Target, UPF0122 protein CPR_1686 from Clostridium perfringens: MENRFEISMLIDYYGTLLTEKQFNVMTLYYNEDLSLAEIAEINKTSRQAIYDLIKRCSKQLHSYDEKLKLSKKVDKRYRIKEELMAELNKNSNLDEDIKKYIDEKLEEIINA

Starting design, a 73-residue minibinder: EEEEDEDESEETRRKRRLYRRKIRQASAELKKLRRRAKIRGGGGEDAEELEEEIELIEYVLRHYRFKLKRLRQ

A model of the two together, with the target as the first chain:
């Protein structure tokens, strides 16, 4: 069974690879928690059509993540940053402004 | 009347509300899973599935906390 939190996260990473319609339906379902019936009404289509689209898009998102691994790479980068910052905080010789600068630059690298 | 909230885009406000909601929901789920892990004692196949689910939720929390922090910058 697919985890709703995981799919919501994958939409953040790969949503731009979906068509505009796919992206809209997926966000309504996973981010706004609308029911299939509500989404079908908005899109003037059947609940089955919405369900099929969501199921296909979920498979597409998992396929993208399997090939690109962006979610895992970003998570690993954050864990490495946390480890590094913990070591820097053990060093009382470093200026707090320098630690803040390093923290900010690591954030920029992770988001690059 | 002041319109300070309107200086910020509606998309940004919507995203902030979304990320906070996801953090709240995932944090509650994580607490439930950790409580179940303590009660079950940590053996067998159920324990392994529970640990995998815990790791996934921790992962999701890091993601949304990061997104929220970035939105405030």
């Amino acid at each position: 069974m697919e985890n709703r939190f995981e799919i919501s996260m994958l939409i953040d990473y790969y949503g731009t690879l979906l068509t505009e319609k796919q992206f809209n339906v997926m966000t309504l379902y996973y981010n706004e928690d609308l029911s299939l019936a509500e989404i079908a009404e908005i899109n003037k289509t059947s609940r089955q059509a919405i369900y099929d689209l969501i199921k296909r898009c979920s498979k597409q998102l998992h396929s993208y993540d399997e090939k690109l691994k962006l979610s895992k790479k970003v998570d690993k980068r954050y864990r490495i940053k946390e480890e590094l910052m913990a070591e820097l905080n053990k060093n009382s010789n470093l200026d707090e402004d320098i630690k803040k600068y390093i923290d900010e630059k690591l954030e920029e690298i992770i988001n690059a | 009347e002041e319109e300070e909230d309107e200086d910020e885009s509606e998309e940004t406000r919507r995203k902030r509300r979304l990320y906070r909601r996801k953090i709240r929901q995932a944090s509650a789920e994580l607490k439930k899973l950790r409580r179940r892990a303590k009660i079950r004692g940590g053996g067998g196949e159920d324990a392994e599935e529970l640990e995998e689910e815990i790791e996934l939720i921790e992962y999701v929390l890091r993601h949304y906390r990061f997104k929220l922090k970035r939105l405030r910058q």

The site is mostly helical and spans two regions of the target. One presents the nonpolar side chains of Phe5 and Met9 among Ser8, Asp12 and Tyr13, with Tyr30 and Asn31 alongside. The other includes Ser71, Lys72, Asp75, Tyr78, Arg79 and Glu107. The binder's second helix runs across both regions, while its first helix meets target Phe5, Tyr30 and Asn31.

All structures and binding outcomes here are computed, and none has been measured in an experiment. Each variant makes one swap in the running best and is compared with it.

## Tyr64 to tryptophan

Logged p.Tyr64Trp: predicted affinity for the target improves. On the binder's second helix, Tyr64 rests against target Ser8 and hydrogen-bonds to its side chain and to the backbone of Ser8 and Met9. Tryptophan gives up these bonds and lies across Ser8 and Asp12. Binder Lys22 also gains a hydrogen bond to target Ser8, and binder Lys67 a salt bridge to target Asp12, so the benefit may come from the broader ring, these new pairings or both. The swap is carried forward.

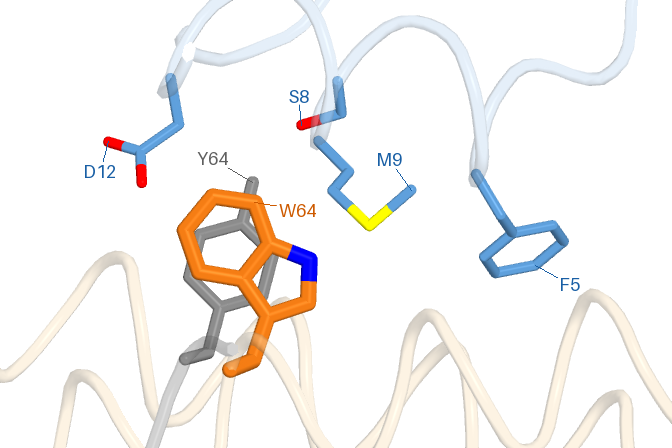
Close-up of p.Tyr64Trp, with the old side chain in gray, the new one in orange and target Phe5, Ser8, Met9 and Asp12 in blue. The close-ups each come from a single predicted structure, whose polar contacts are dashed; only those that persist from model to model count as bonds in the text.

## Leu56 to aspartate

Variant p.Leu56Asp is predicted to be affinity-lowering. Leu56, on the second helix, sits against target Asn3 and Glu6, whereas aspartate holds no lasting contact. Lost packing and a negative charge near Glu6 are both plausible costs. Leucine stays.

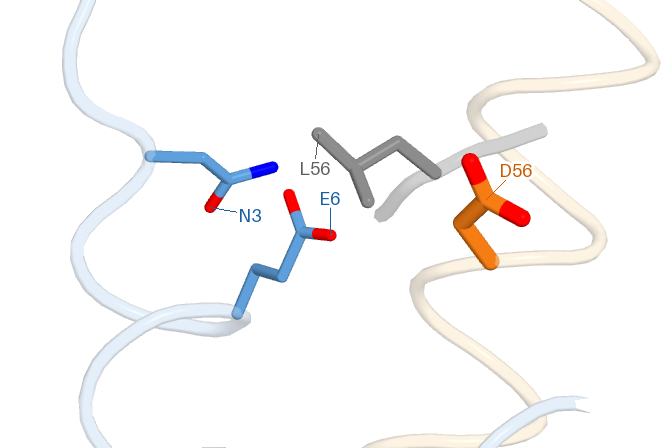
The p.Leu56Asp swap beside target Asn3 and Glu6.

## Arg62 to lysine

Note that p.Arg62Lys is expected to leave the strength of the complex about unchanged. Arg62, on the second helix, forms a salt bridge with target Asp75 but also lies against the like-charged target Arg79. Lysine engages neither steadily, so the loss of an attraction may be offset by relief from a repulsion. The running best keeps arginine.

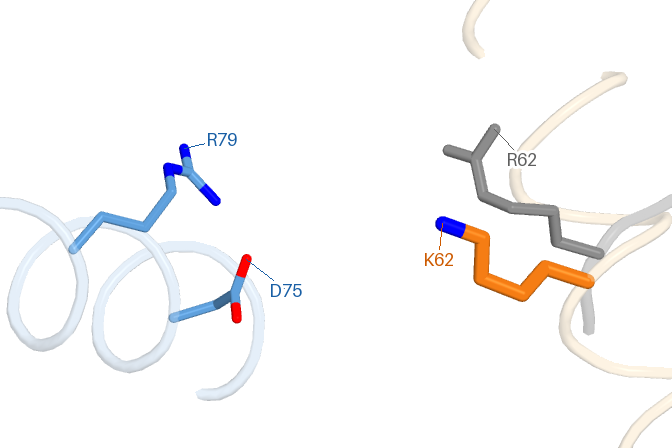
The p.Arg62Lys swap with target Asp75 and Arg79.

## Phe66 to arginine

A quick pass on p.Phe66Arg: it seems to help modelled binding. Phe66, toward the end of the second helix, leans on target Tyr78. Arginine preserves that contact and also reaches target Asp75, packing against it and forming a salt bridge. Its long chain and charged tip probably suit a spot where an aromatic ring adjoins an acid. This variant becomes the running best.

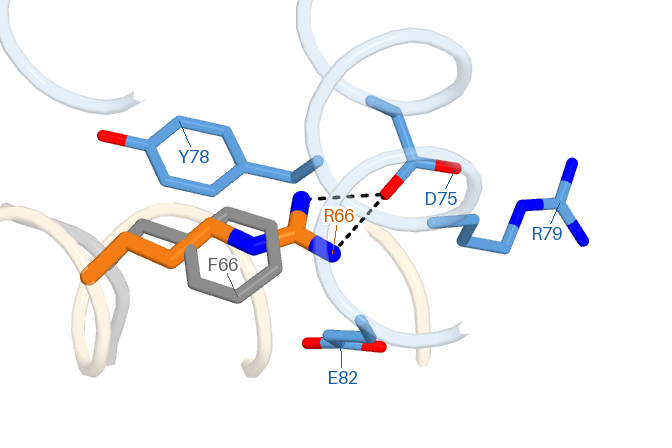
The p.Phe66Arg swap among target Asp75, Tyr78, Arg79 and Glu82.

## Arg14 to methionine

The binder bearing p.Arg14Met is predicted to stick to the target about as well as the running best. Neither side chain makes a persistent target contact from this first-helix position, which may be why removing the charge matters little. The swap is not kept.

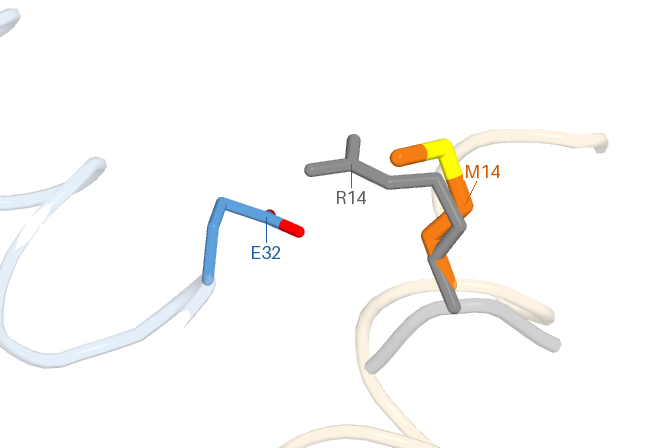
The p.Arg14Met swap, drawn with target Glu32.

## Leu56 to isoleucine

For the p.Leu56Ile variant, computed binding stays about level. Isoleucine loses leucine's contact with target Asn3 but still lies against Glu6. Taken with the aspartate result, this suggests that nonpolar packing at position 56 matters more than the exact branching of the side chain. Leu56 remains in place.

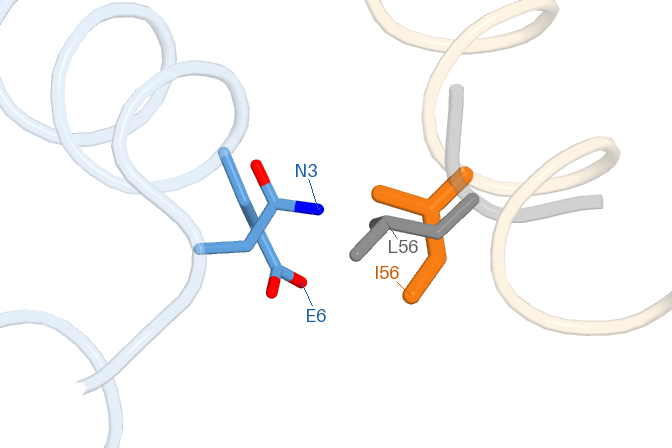
The p.Leu56Ile swap next to target Asn3 and Glu6.

## Ala26 to serine

Logged p.Ala26Ser: predicted affinity is roughly maintained. Ala26, on the first helix, sits against target Phe5, and the slightly larger, polar serine only grazes that ring. This small contact apparently contributes little by itself. Alanine is retained.

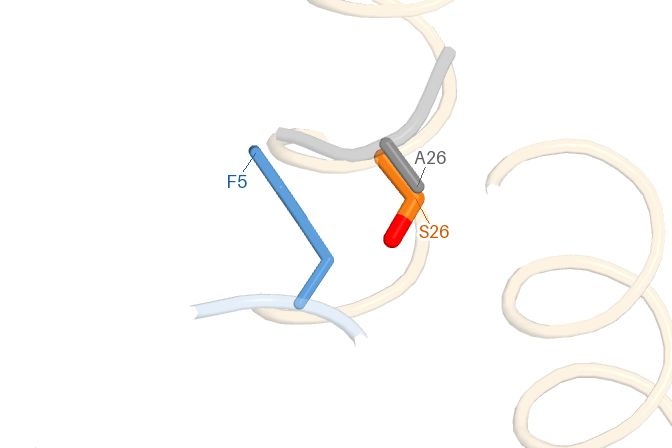
The p.Ala26Ser swap beside target Phe5.

## Arg70 to serine

Variant p.Arg70Ser is modelled as affinity-preserving. Near the binder's C-terminus, Arg70 forms a salt bridge with target Glu107 and touches target Asn111. The short serine keeps neither contact, while binder Arg66 picks up a hydrogen bond to target Tyr13. That bond may compensate, or the contacts at this end may simply be worth little. The running best keeps Arg70.

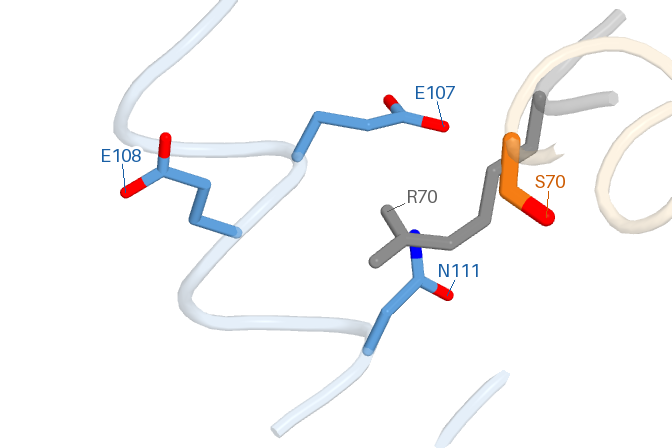
The p.Arg70Ser swap with target Glu107, Glu108 and Asn111.

## His63 to tyrosine

Note that p.His63Tyr is expected to weaken the complex. His63, on the second helix, nestles against target Met9, Asp12 and Tyr13 and hydrogen-bonds to Asp12 and Tyr13. Tyrosine retains the packing and the bond to Asp12 but loses the bond to Tyr13. The missing bond or the larger ring probably outweighs the new packing of binder Lys22 on target Ser8 and binder Trp64 on target Met9. Histidine stays.

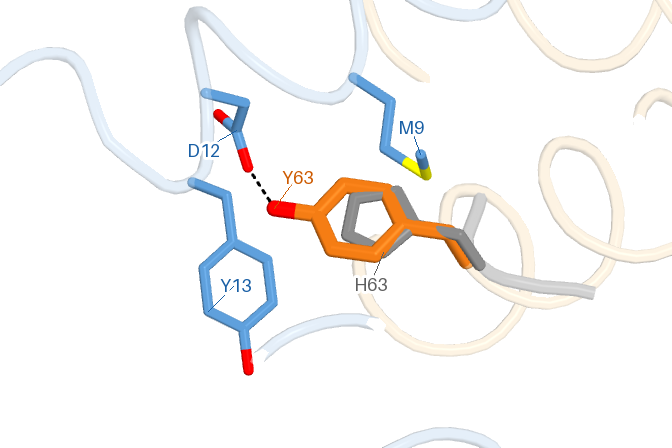
The p.His63Tyr swap among target Met9, Asp12 and Tyr13.

## Val60 to tryptophan

A quick pass on p.Val60Trp: it seems to hurt predicted binding severely. Val60, on the second helix, fits against target Phe5 and Met9. The tryptophan variant cannot be placed on the target reliably, so its contacts are unknown. A likely explanation is that the bulky ring does not fit a space suited to valine. The swap is dropped.

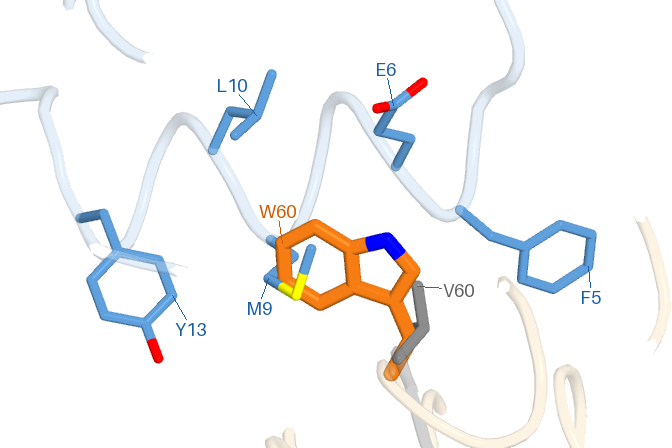
The p.Val60Trp variant laid onto the earlier design's pose, with target Phe5, Glu6, Met9, Leu10 and Tyr13.

## Ile57 to threonine

The binder bearing p.Ile57Thr is predicted to stick far less well than the running best. Ile57 reaches from the second helix to target Phe5, and threonine has no stable hold on the target. Both side chains branch at the beta carbon, but threonine is shorter and polar, which points to nonpolar coverage of Phe5 as the thing lost. Ile57 is kept.

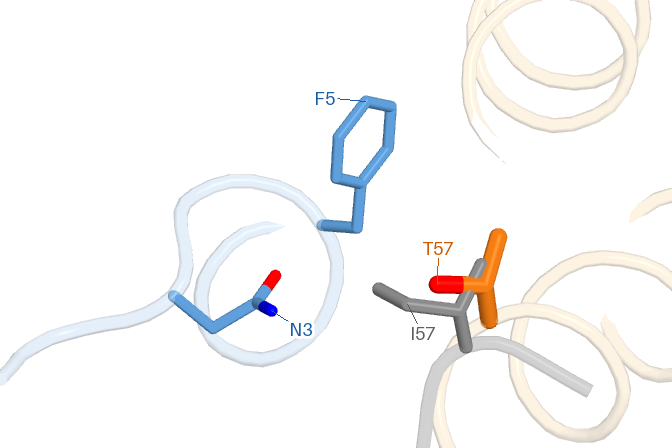
The p.Ile57Thr swap near target Asn3 and Phe5.

## His63 to lysine

For the p.His63Lys variant, computed binding deteriorates sharply. No trustworthy arrangement of the complex emerges, so lysine's contacts cannot be read. A positive charge could in principle pair with target Asp12, but a flexible chain probably cannot replace a compact ring that bonds to both Asp12 and Tyr13 while touching Met9. The running best is unchanged.

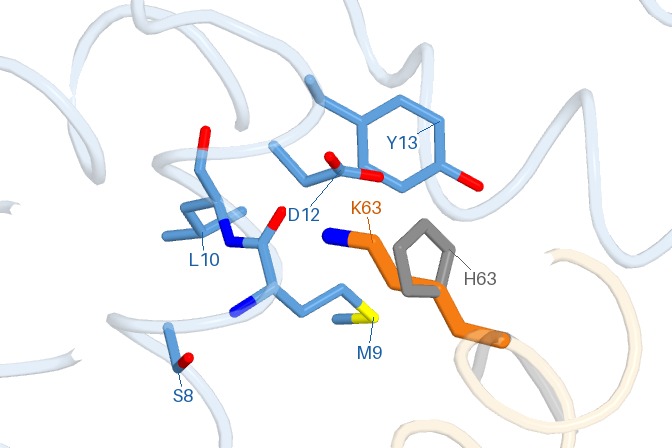
The p.His63Lys variant overlaid on the earlier design's pose, with target Ser8, Met9, Leu10, Asp12 and Tyr13.

## His63 to methionine

Logged p.His63Met: predicted affinity falls steeply. Here too the binder's placement is uncertain. Methionine offers nonpolar bulk but cannot reproduce histidine's hydrogen bonds to target Asp12 and Tyr13. Tyrosine, which keeps a ring and the Asp12 bond, costs less than either lysine or methionine, so the position appears to need both ring shape and well-placed polar atoms. His63 remains.

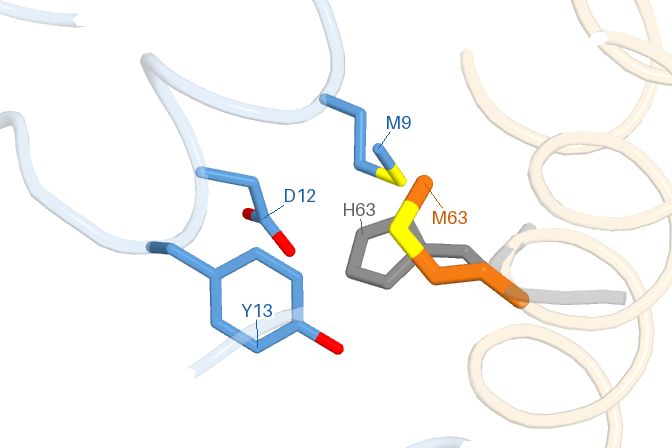
The p.His63Met variant set onto the earlier design's pose, with target Met9, Asp12 and Tyr13.

## Tyr59 to isoleucine

Variant p.Tyr59Ile is predicted to be affinity-enhancing. Tyr59, on the second helix, lies against target Met9, Ser71, Lys72 and Asp75, with hydrogen bonds to the Ser71 side chain and the backbone of Ser71 and Lys72. Isoleucine keeps only the packing against Met9 and Asp75. The contacts do not explain the gain, although a smaller side chain might let the helix settle more easily. The swap joins the running best.

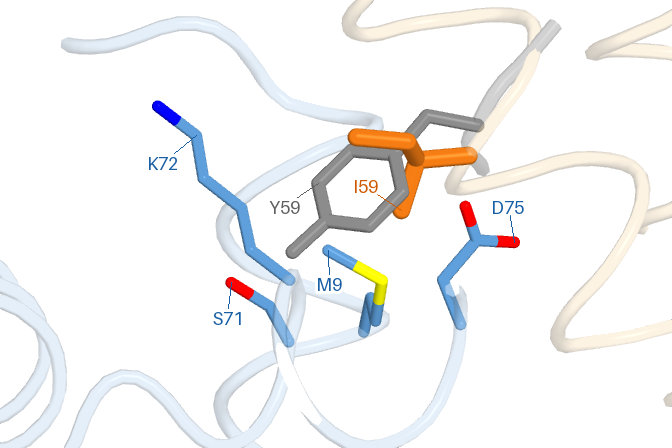
The p.Tyr59Ile swap among target Met9, Ser71, Lys72 and Asp75.

## Glu29 to tyrosine

Note that p.Glu29Tyr is expected to leave the complex about as strong as before. Glutamate and tyrosine both meet target Phe5 from the first helix. In the variant, binder Gln25 also touches Phe5 and binder Glu53 hydrogen-bonds to target Asn3, yet these additions bring no clear benefit. The swap is not carried forward.

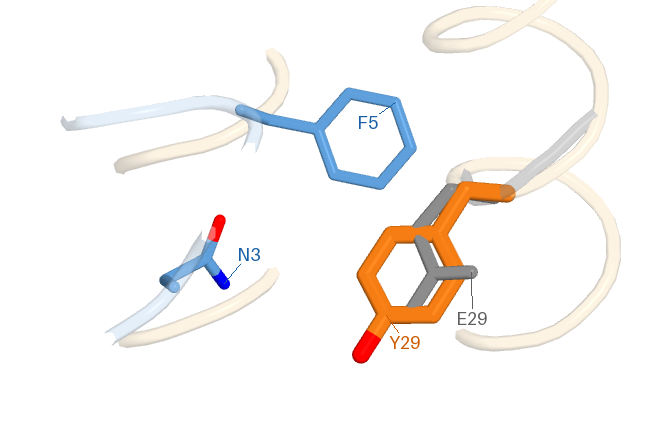
The p.Glu29Tyr swap with target Asn3 and Phe5.

## Arg20 to glutamine

A quick pass on p.Arg20Gln: it seems neutral for modelled binding. This first-helix position has no regular contact with the target as either arginine or glutamine, so there is probably little to gain or lose. Arg20 stays.

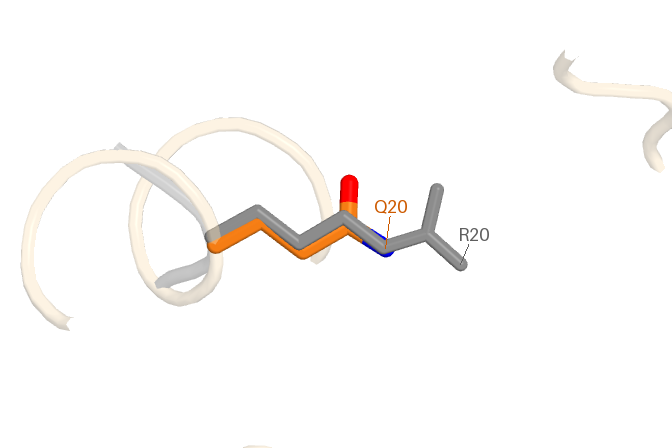
The p.Arg20Gln swap, with no target residue close enough to be drawn.

## Val60 to asparagine

The binder bearing p.Val60Asn is predicted to stick much more weakly than the running best. Asparagine still touches target Phe5 and adds a hydrogen bond to its backbone, but valine's contact with target Met9 is gone, and binder Leu56 comes away from target Asn3. Burying an amide on this nonpolar patch probably costs more than the bond returns. Together with the tryptophan result, this suggests that position 60 needs to be both compact and nonpolar. Valine is kept.

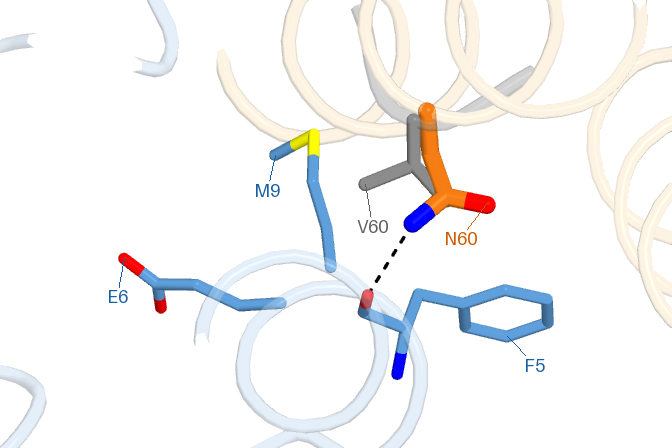
The p.Val60Asn swap beside target Phe5, Glu6 and Met9.

## The final design and what the target favors

The overall best design carries p.Tyr64Trp, p.Phe66Arg and p.Tyr59Ile. Its predicted binding is far better than that of the starting design, and its interface is modelled with confidence.

Final sequence: EEEEDEDESEETRRKRRLYRRKIRQASAELKKLRRRAKIRGGGGEDAEELEEEIELIEIVLRHWRRKLKRLRQ

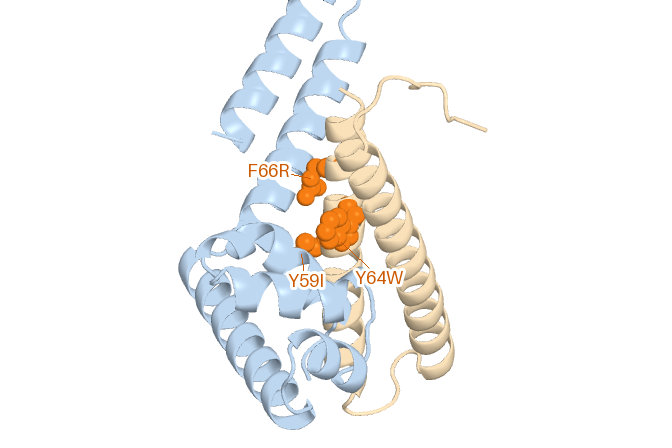
The whole final complex, with the target in pale blue, the binder in pale orange and the side chains that differ from the start as orange spheres.

The predictions favor a binder whose second helix covers target Phe5 and Met9 with closely fitted nonpolar side chains, Ile57 and Val60, and places His63 where it can hydrogen-bond to target Asp12 and Tyr13. Around this core they favor leucine or isoleucine at binder position 56, isoleucine over tyrosine at 59, tryptophan at 64 against target Ser8 and Asp12, and arginine at 66 against target Asp75 and Tyr78. Binder positions 14, 20, 26, 29, 62 and 70 each tolerate the one swap tried there, without clear gain.

The changes to avoid, by these predictions, are an acid at 56, a smaller polar residue at 57, a bulky or polar residue at 60, and replacement of His63. Hydrogen bonds are best judged by position: those of His63 appear important, those of the starting Tyr59 and Tyr64 can be given up, and a new one at position 60 does not make up for the lost nonpolar fit.